Mutational analysis of a nanobody designed against a nuclear transport factor 2 family protein

The target is a nuclear transport factor 2 family protein from Pseudomonadota.

Target sequence: MSQQAIVEIHSQLQKYFDALYFCDVSKLNDVFHPDAIYINATDKPILKLDMQTYFAMVSQRISPASKHEARQDKIMSIHLLNDQLAVAHVECAISPKYFYDALTFVFDHGEWKIMAKVFQYQLQTD

Starting nanobody, numbered sequentially along the chain: EVQLVESGGGVVQPGGSLRLSCAASGFDFSLAVLSWVRQAPGKGPEWVSRIIGTSNEKYYADSVKGRFTISRDNSKNTLYLQMNSLRPEDTALYYCARWLDGFYDEGSSSQGTLVTVSS

All structures and binding effects described here come from computation, not measurement.

1. The mutant L31H/L100F/D101F is predicted to bind about as well as the starting design, which remains the current lead. In the binder's CDR3, Phe101 trades a salt bridge with target Arg61 for packing against Tyr54, Met57, Val58 and Arg61, plus a backbone hydrogen bond to Lys97. Binder Phe100 engages target Met57, Gln60 and Arg61 more closely than leucine, while His31 in CDR1 keeps the old contacts with target Gln52 and Ala56. The aromatic packing may roughly offset the lost charge pair.

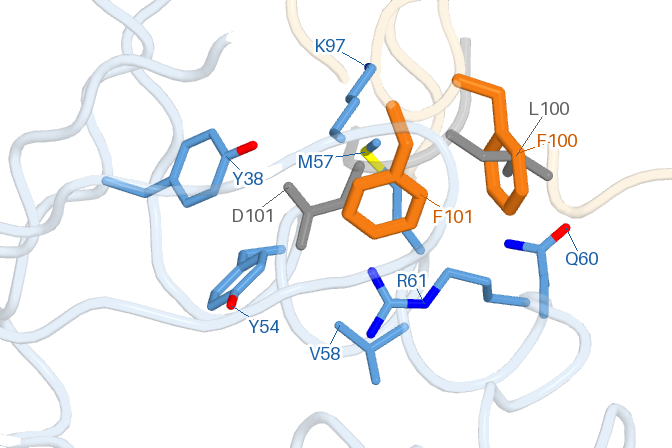
D101F and L100F, with old side chains in gray, new ones in orange and target residues, including Tyr54, Met57 and Arg61, in blue. Only one of the repeated predictions is pictured each time, with dashes for its possible hydrogen bonds; some don't hold up in repeat predictions, and the text doesn't count them.

2. T54L/R98N/D101S is predicted to bind far worse. In the current lead, binder Thr54 in CDR2 hydrogen-bonds to target Asp50 and Thr53, Arg98 at the base of CDR3 bonds to target Gln60, and Asp101 pairs with target Arg61. The mutant cannot be placed reliably on the target. Disturbing these polar links together is a plausible cause, though their shares cannot be separated.

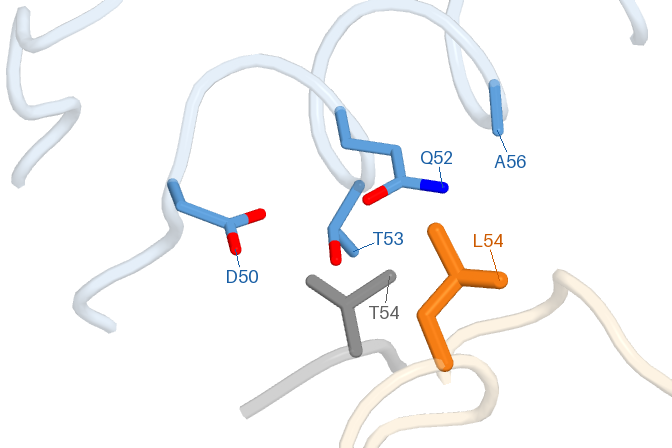
T54L beside target Asp50, Gln52, Thr53 and Ala56.

3. With D101E/F103Y, predicted binding is essentially unchanged, and the current lead stays. The longer acid at binder position 101 preserves the salt bridge to target Arg61, hydrogen-bonds to Tyr38 and rests against Tyr38 and Met57, without evident benefit. Binder Phe103 only grazes target Lys97, and the tyrosine replacing it finds no lasting partner.

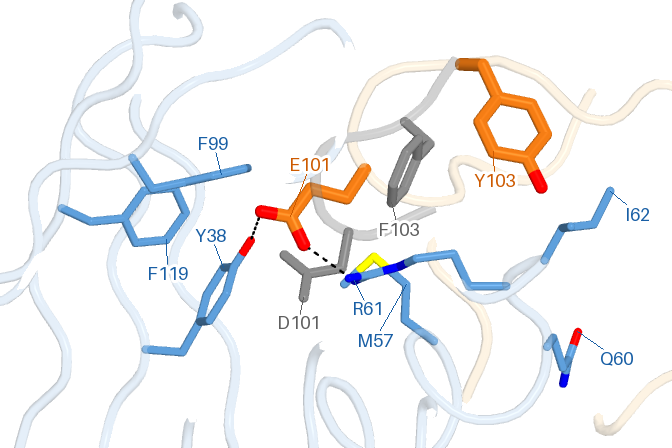
D101E and F103Y with target Tyr38, Met57, Arg61 and neighbouring residues.

4. T54V/F103I is predicted to bind worse and yields no dependable complex. Valine resembles threonine in shape but lacks the hydroxyl through which binder Thr54 can bond to target Asp50 and Thr53. Since binder Phe103 makes only marginal contact, the missing hydroxyl is the likelier cause, although this mutant does not isolate it.

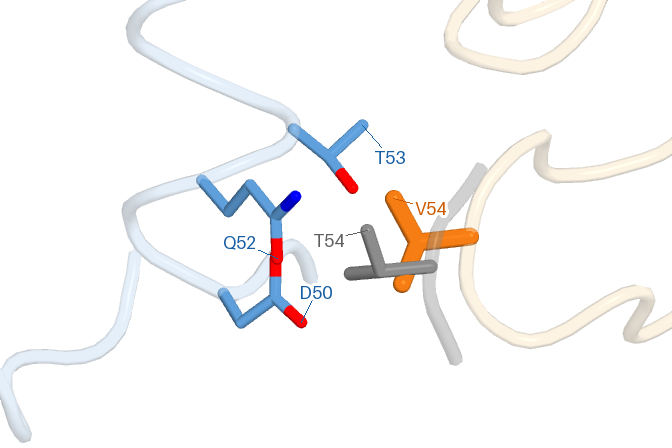
T54V beside target Asp50, Gln52 and Thr53.

5. Far worse binding is predicted for L31T/I52S/Y59M. In the current lead, binder Leu31 lies against Gln52 and Ala56 of a target helix, while binder Ile52 covers Leu47 and Leu49 of a target loop and Tyr59 meets that loop's Pro45. The mutant's position is uncertain, but small polar residues at 31 and 52 would probably cover these surfaces poorly.

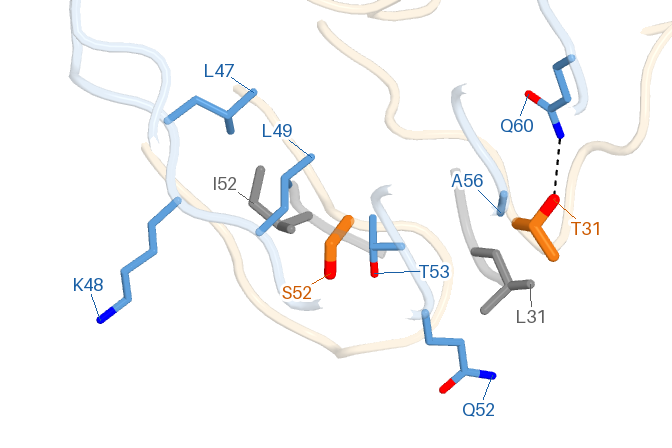
L31T and I52S with target residues including Leu47, Leu49, Gln52 and Ala56.

6. V33F/D101Y/G102Y is also predicted to bind far worse, with no trustworthy binding mode. Binder Val33 originally skims target Leu49 and Thr53, and Gly102 skims target Lys97. Aromatic rings may crowd these sites, and the mutant also gives up glycine's backbone freedom and the charge that pairs with target Arg61.

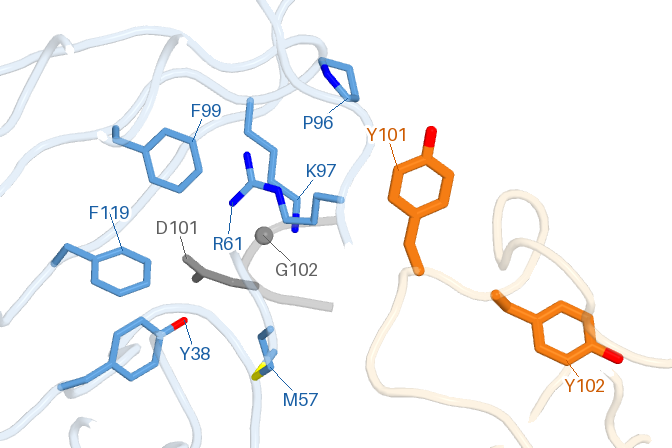
D101Y and G102Y, laid onto the earlier design's pose, near target Tyr38, Arg61, Pro96 and Lys97.

7. For F27T/D101W, the prediction is much worse binding. Binder Phe27 has only a glancing contact with target Gln60, but an aromatic residue here often supports the fold of CDR1. Tryptophan at binder position 101 cannot form the salt bridge, yet neither can the phenylalanine tolerated in mutant 1. Greater bulk or a disturbed CDR1 could be responsible, and there is no reliable complex to decide between them.

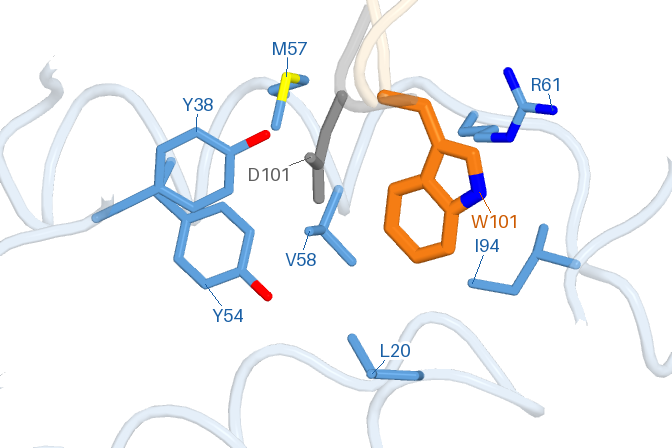
D101W among target residues including Tyr38, Tyr54, Met57 and Arg61.

8. I52L/D101E is predicted to bind far worse than the current lead and has no well-defined placement. Because D101E is tolerated in mutant 3, suspicion falls on I52L. Leucine branches farther from the backbone than isoleucine and may fit poorly against target Leu47 and Leu49, despite having the same size and similar hydrophobicity.

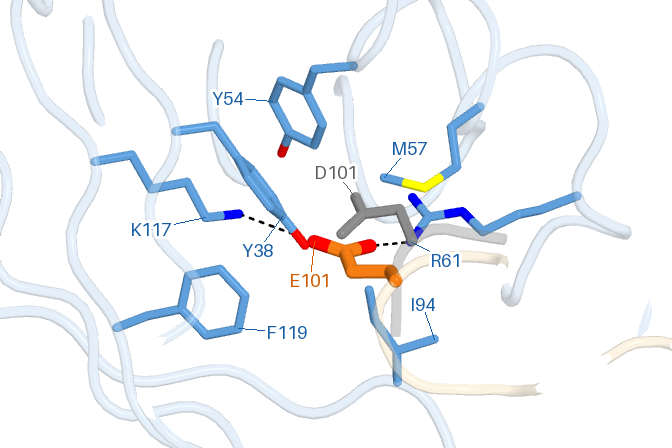
D101E with target residues including Tyr38, Met57, Arg61 and Lys117.

9. The mutations L100F/D101L/F103W make predicted binding worse. They remove the acid facing target Arg61 and enlarge binder residues 100 and 103, which lightly touch the target helix and Lys97, respectively. No convincing complex emerges. L100F is tolerated in mutant 1, so the other mutations, or the combination, seem more likely to be at fault.

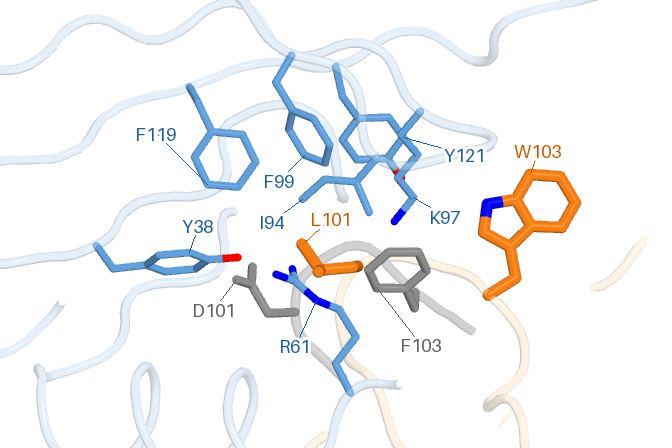
D101L and F103W near target Tyr38, Arg61, Lys97 and Phe119.

10. L31I/G53Y/E57R is predicted to bind far worse, and its orientation is unresolved. Binder Gly53 sits just within reach of target Thr53, where a tyrosine may lack room or distort CDR2. Binder Glu57 lies near target Lys48, which could repel an arginine, and isoleucine at binder position 31 may alter the fit against the target helix. Any of these could contribute.

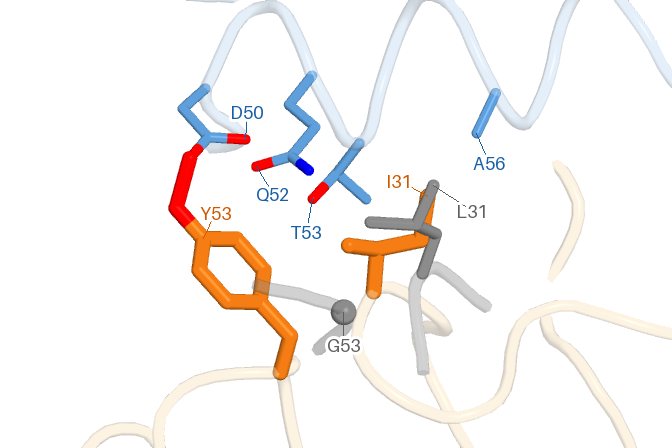
L31I and G53Y beside target Asp50, Gln52, Thr53 and Ala56.

11. I52V/F103E leaves predicted binding about the same and is not retained. Binder Val52 meets target Leu47 and Leu49 more loosely than isoleucine, Glu103 has no stable contact, and binder Trp99 shifts from target Met57 to Asp43. Set beside the serine and leucine mutants, this suggests that a hydrophobic, beta-branched shape matters more at position 52 than filling the space completely.

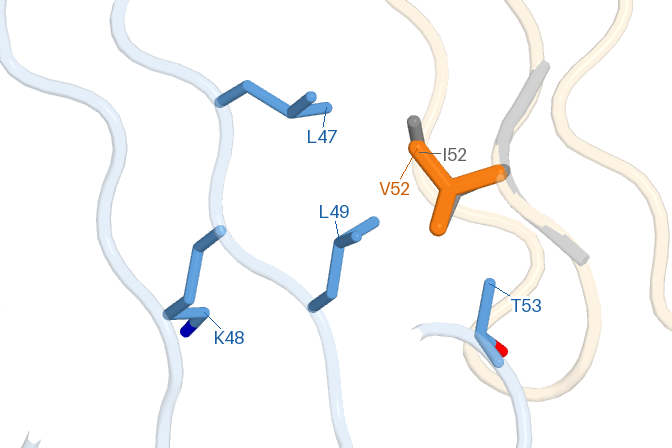
I52V beside target Leu47, Lys48, Leu49 and Thr53.

12. A large loss of binding is predicted for D101M/F103Y, which cannot be positioned with confidence. It differs from mutant 3 only in having methionine instead of glutamate at binder position 101, so the acid is clearly preferred, plausibly because it pairs with target Arg61. A flexible thioether may not supply the compensating contacts that phenylalanine makes in mutant 1.

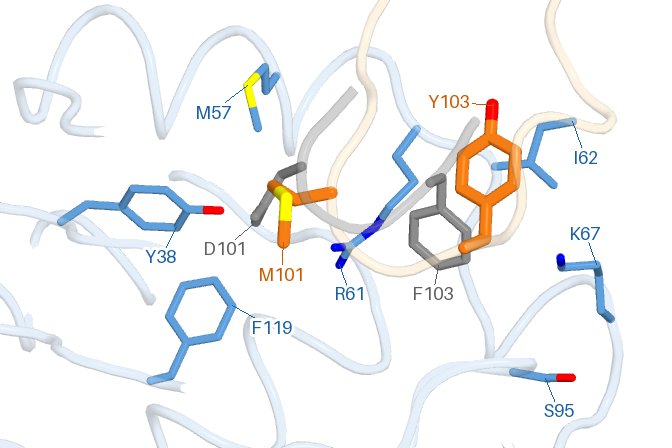
D101M and F103Y with target residues including Tyr38, Met57 and Arg61.

13. D28P/W99A/D101S is predicted to bind neither better nor worse, so the current lead stands. Binder Ala99 loses most of tryptophan's contact with target Leu47 and Met57, and Ser101 exchanges the salt bridge for a hydrogen bond to target Lys97. Meanwhile, binder Pro28 and Leu100 settle against target Gln60, and binder Arg50 engages target Pro45 and Leu47. These gains may explain why Trp99 and Asp101 are dispensable here.

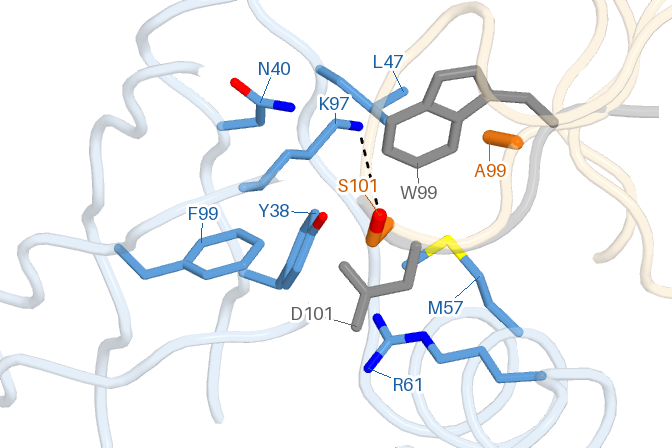
D101S and W99A near target Leu47, Met57, Arg61 and Lys97.

14. A32S/I52V/Y59R is predicted to bind better and becomes the current lead. Binder Arg59 takes over tyrosine's contact with target Pro45, Val52 brushes the target loop, and Ser32, like the alanine before it, has no steady partner. The unmutated binder Arg50 now hydrogen-bonds to the backbone of target Pro45 and Ile46 and lies against Leu47. The mutations may together help this face settle onto the loop, but none can be credited alone.

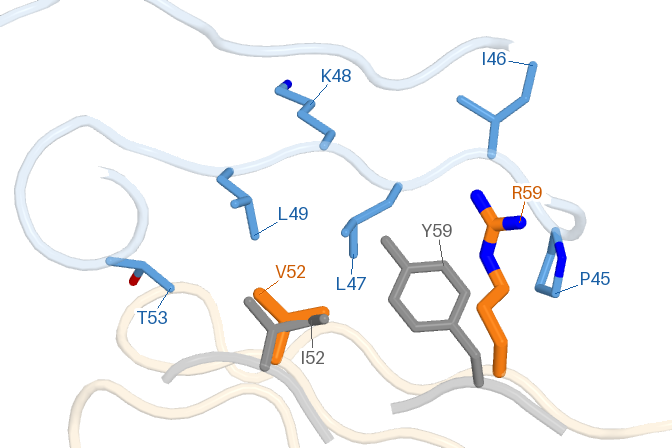
I52V and Y59R with target Pro45 through Leu49 and Thr53.

15. Adding D28T/Y104D improves predicted binding, and both mutations are carried forward. Binder Tyr104 has no persistent contact, whereas the aspartate replacing it in CDR3 forms a salt bridge with target Lys67. Binder position 28 stays out of steady contact before and after. The new charge pair is therefore the most visible explanation, though an indirect effect of Thr28 remains possible.

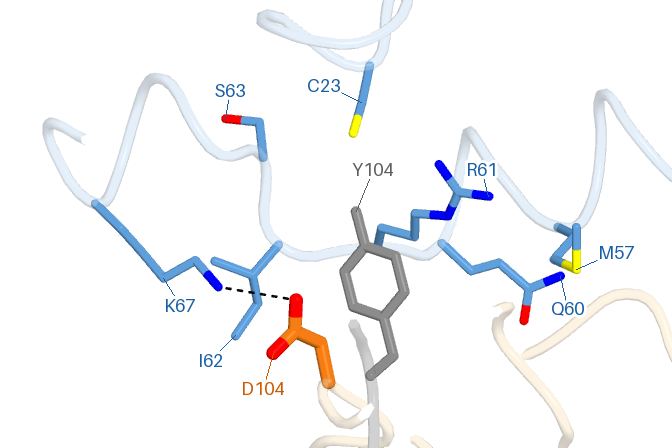
Y104D with target residues including Arg61, Ile62, Ser63 and Lys67.

16. S32I/R50Y/L100E is predicted to bind far worse than the current lead. Binder Tyr50 rests on target Pro45 and Leu47 but loses arginine's hydrogen bonds to the loop backbone. Binder Arg59 also leaves target Pro45, and Arg98 no longer bonds to target Gln60. These losses apparently outweigh new packing of binder Ile32 on target Met57 and a salt bridge from binder Glu100 to target Arg61.

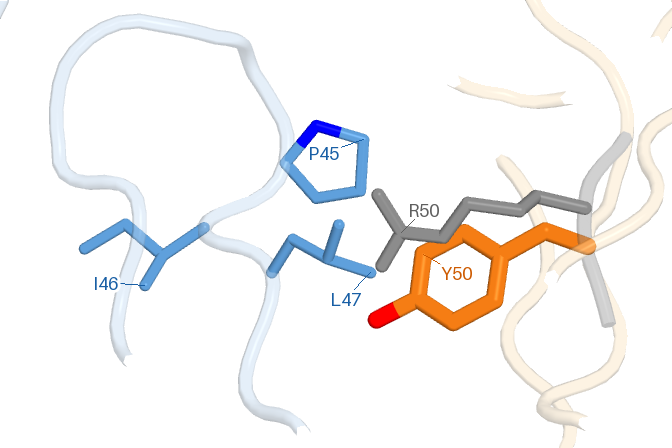
R50Y beside target Pro45, Ile46 and Leu47.

17. With R98L/L100Q/D101M, the nanobody is predicted to bind worse. Binder Leu98 loses the hydrogen bond to target Gln60. Binder Asp101, which in the current lead bonds to target Tyr38 and contacts Met57, gives way to a methionine that scarcely reaches target Asp43. The nanobody shifts, and its Gln100 meets target Leu47 and the Pro45 backbone, suggesting that the original polar residues help orient CDR3.

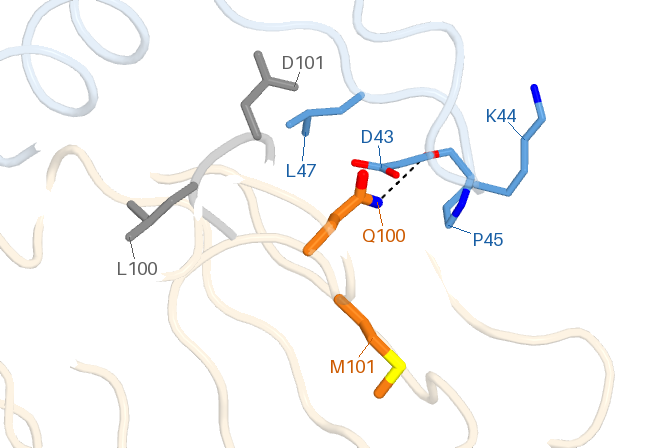
D101M and L100Q near target Asp43, Lys44, Pro45 and Leu47, with the old binder laid onto the new pose.

18. Better binding is predicted for L34M/E57D/E106Y, and these mutations are kept. Binder residue 34 stays off the target, Asp57 lightly touches target Lys48, and Tyr106 loses glutamate's contact with target Ile62. Binder Val52 now fits closely against target Leu47 and Leu49, and Thr54 against target Asp50, but the backbone hydrogen bonds involving binder Arg50 and Thr54 disappear. These mixed changes do not clearly explain the gain.

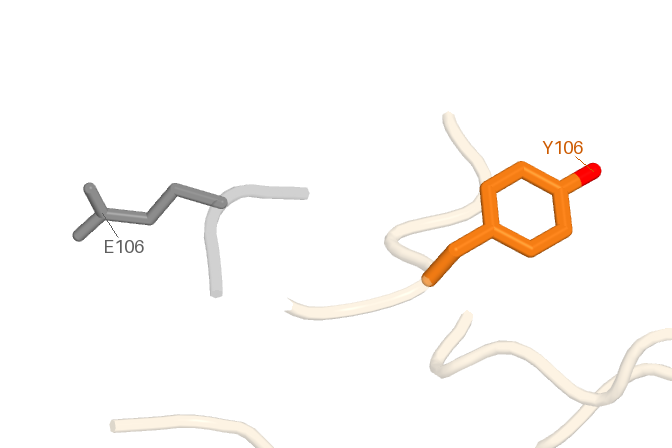
E106Y, with the old binder laid onto the new pose and no target residue close enough to be drawn.

The best design overall is mutant 18, which carries D28T/A32S/L34M/I52V/E57D/Y59R/Y104D/E106Y. It is predicted to bind far better than the starting nanobody, and its interface is modelled with confidence.

Final sequence: EVQLVESGGGVVQPGGSLRLSCAASGFTFSLSVMSWVRQAPGKGPEWVSRIVGTSNDKRYADSVKGRFTISRDNSKNTLYLQMNSLRPEDTALYYCARWLDGFDDYGSSSQGTLVTVSS

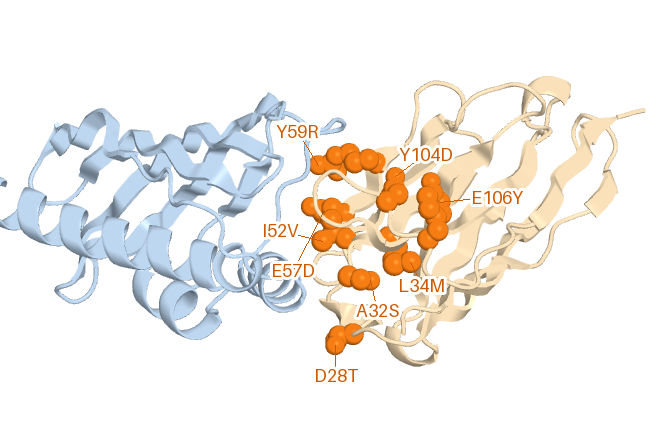
The final complex, with the target in pale blue, the binder in pale orange and side chains that differ from the start as orange spheres.

The predictions favor a binder that covers the target loop from Pro45 to Asp50. Binder Trp47, Arg50 and Arg59 gather around target Pro45 and Leu47, with Arg59 bonding to the Ile46 backbone. Binder position 52 suits a beta-branched hydrophobic residue, valine or isoleucine, against target Leu47 and Leu49, and position 54 suits threonine, which bonds to target Asp50 and Thr53. Along the target helix, binder Leu31 meets Ala56 and binder Arg98 bonds to Gln60.

In CDR3, an acid is a well-supported choice at position 101, although phenylalanine and serine are tolerated in mutants that gain other contacts. The final Asp101 hydrogen-bonds to target Tyr38, Asn40 and Lys97 despite the like charge of nearby Asp43, while binder Trp99 and Phe103 lean on target Asp43 and Lys97, respectively. An acid at binder position 104 accompanies a predicted gain, though its salt bridge is not among the final contacts. Bearing in mind that the mutations come in groups, the predictions disfavor serine or leucine at binder position 52, loss of the hydroxyl at 54, replacement of Arg50 or Arg98, methionine at 101, and aromatic rings in place of Val33, Gly53 or Gly102.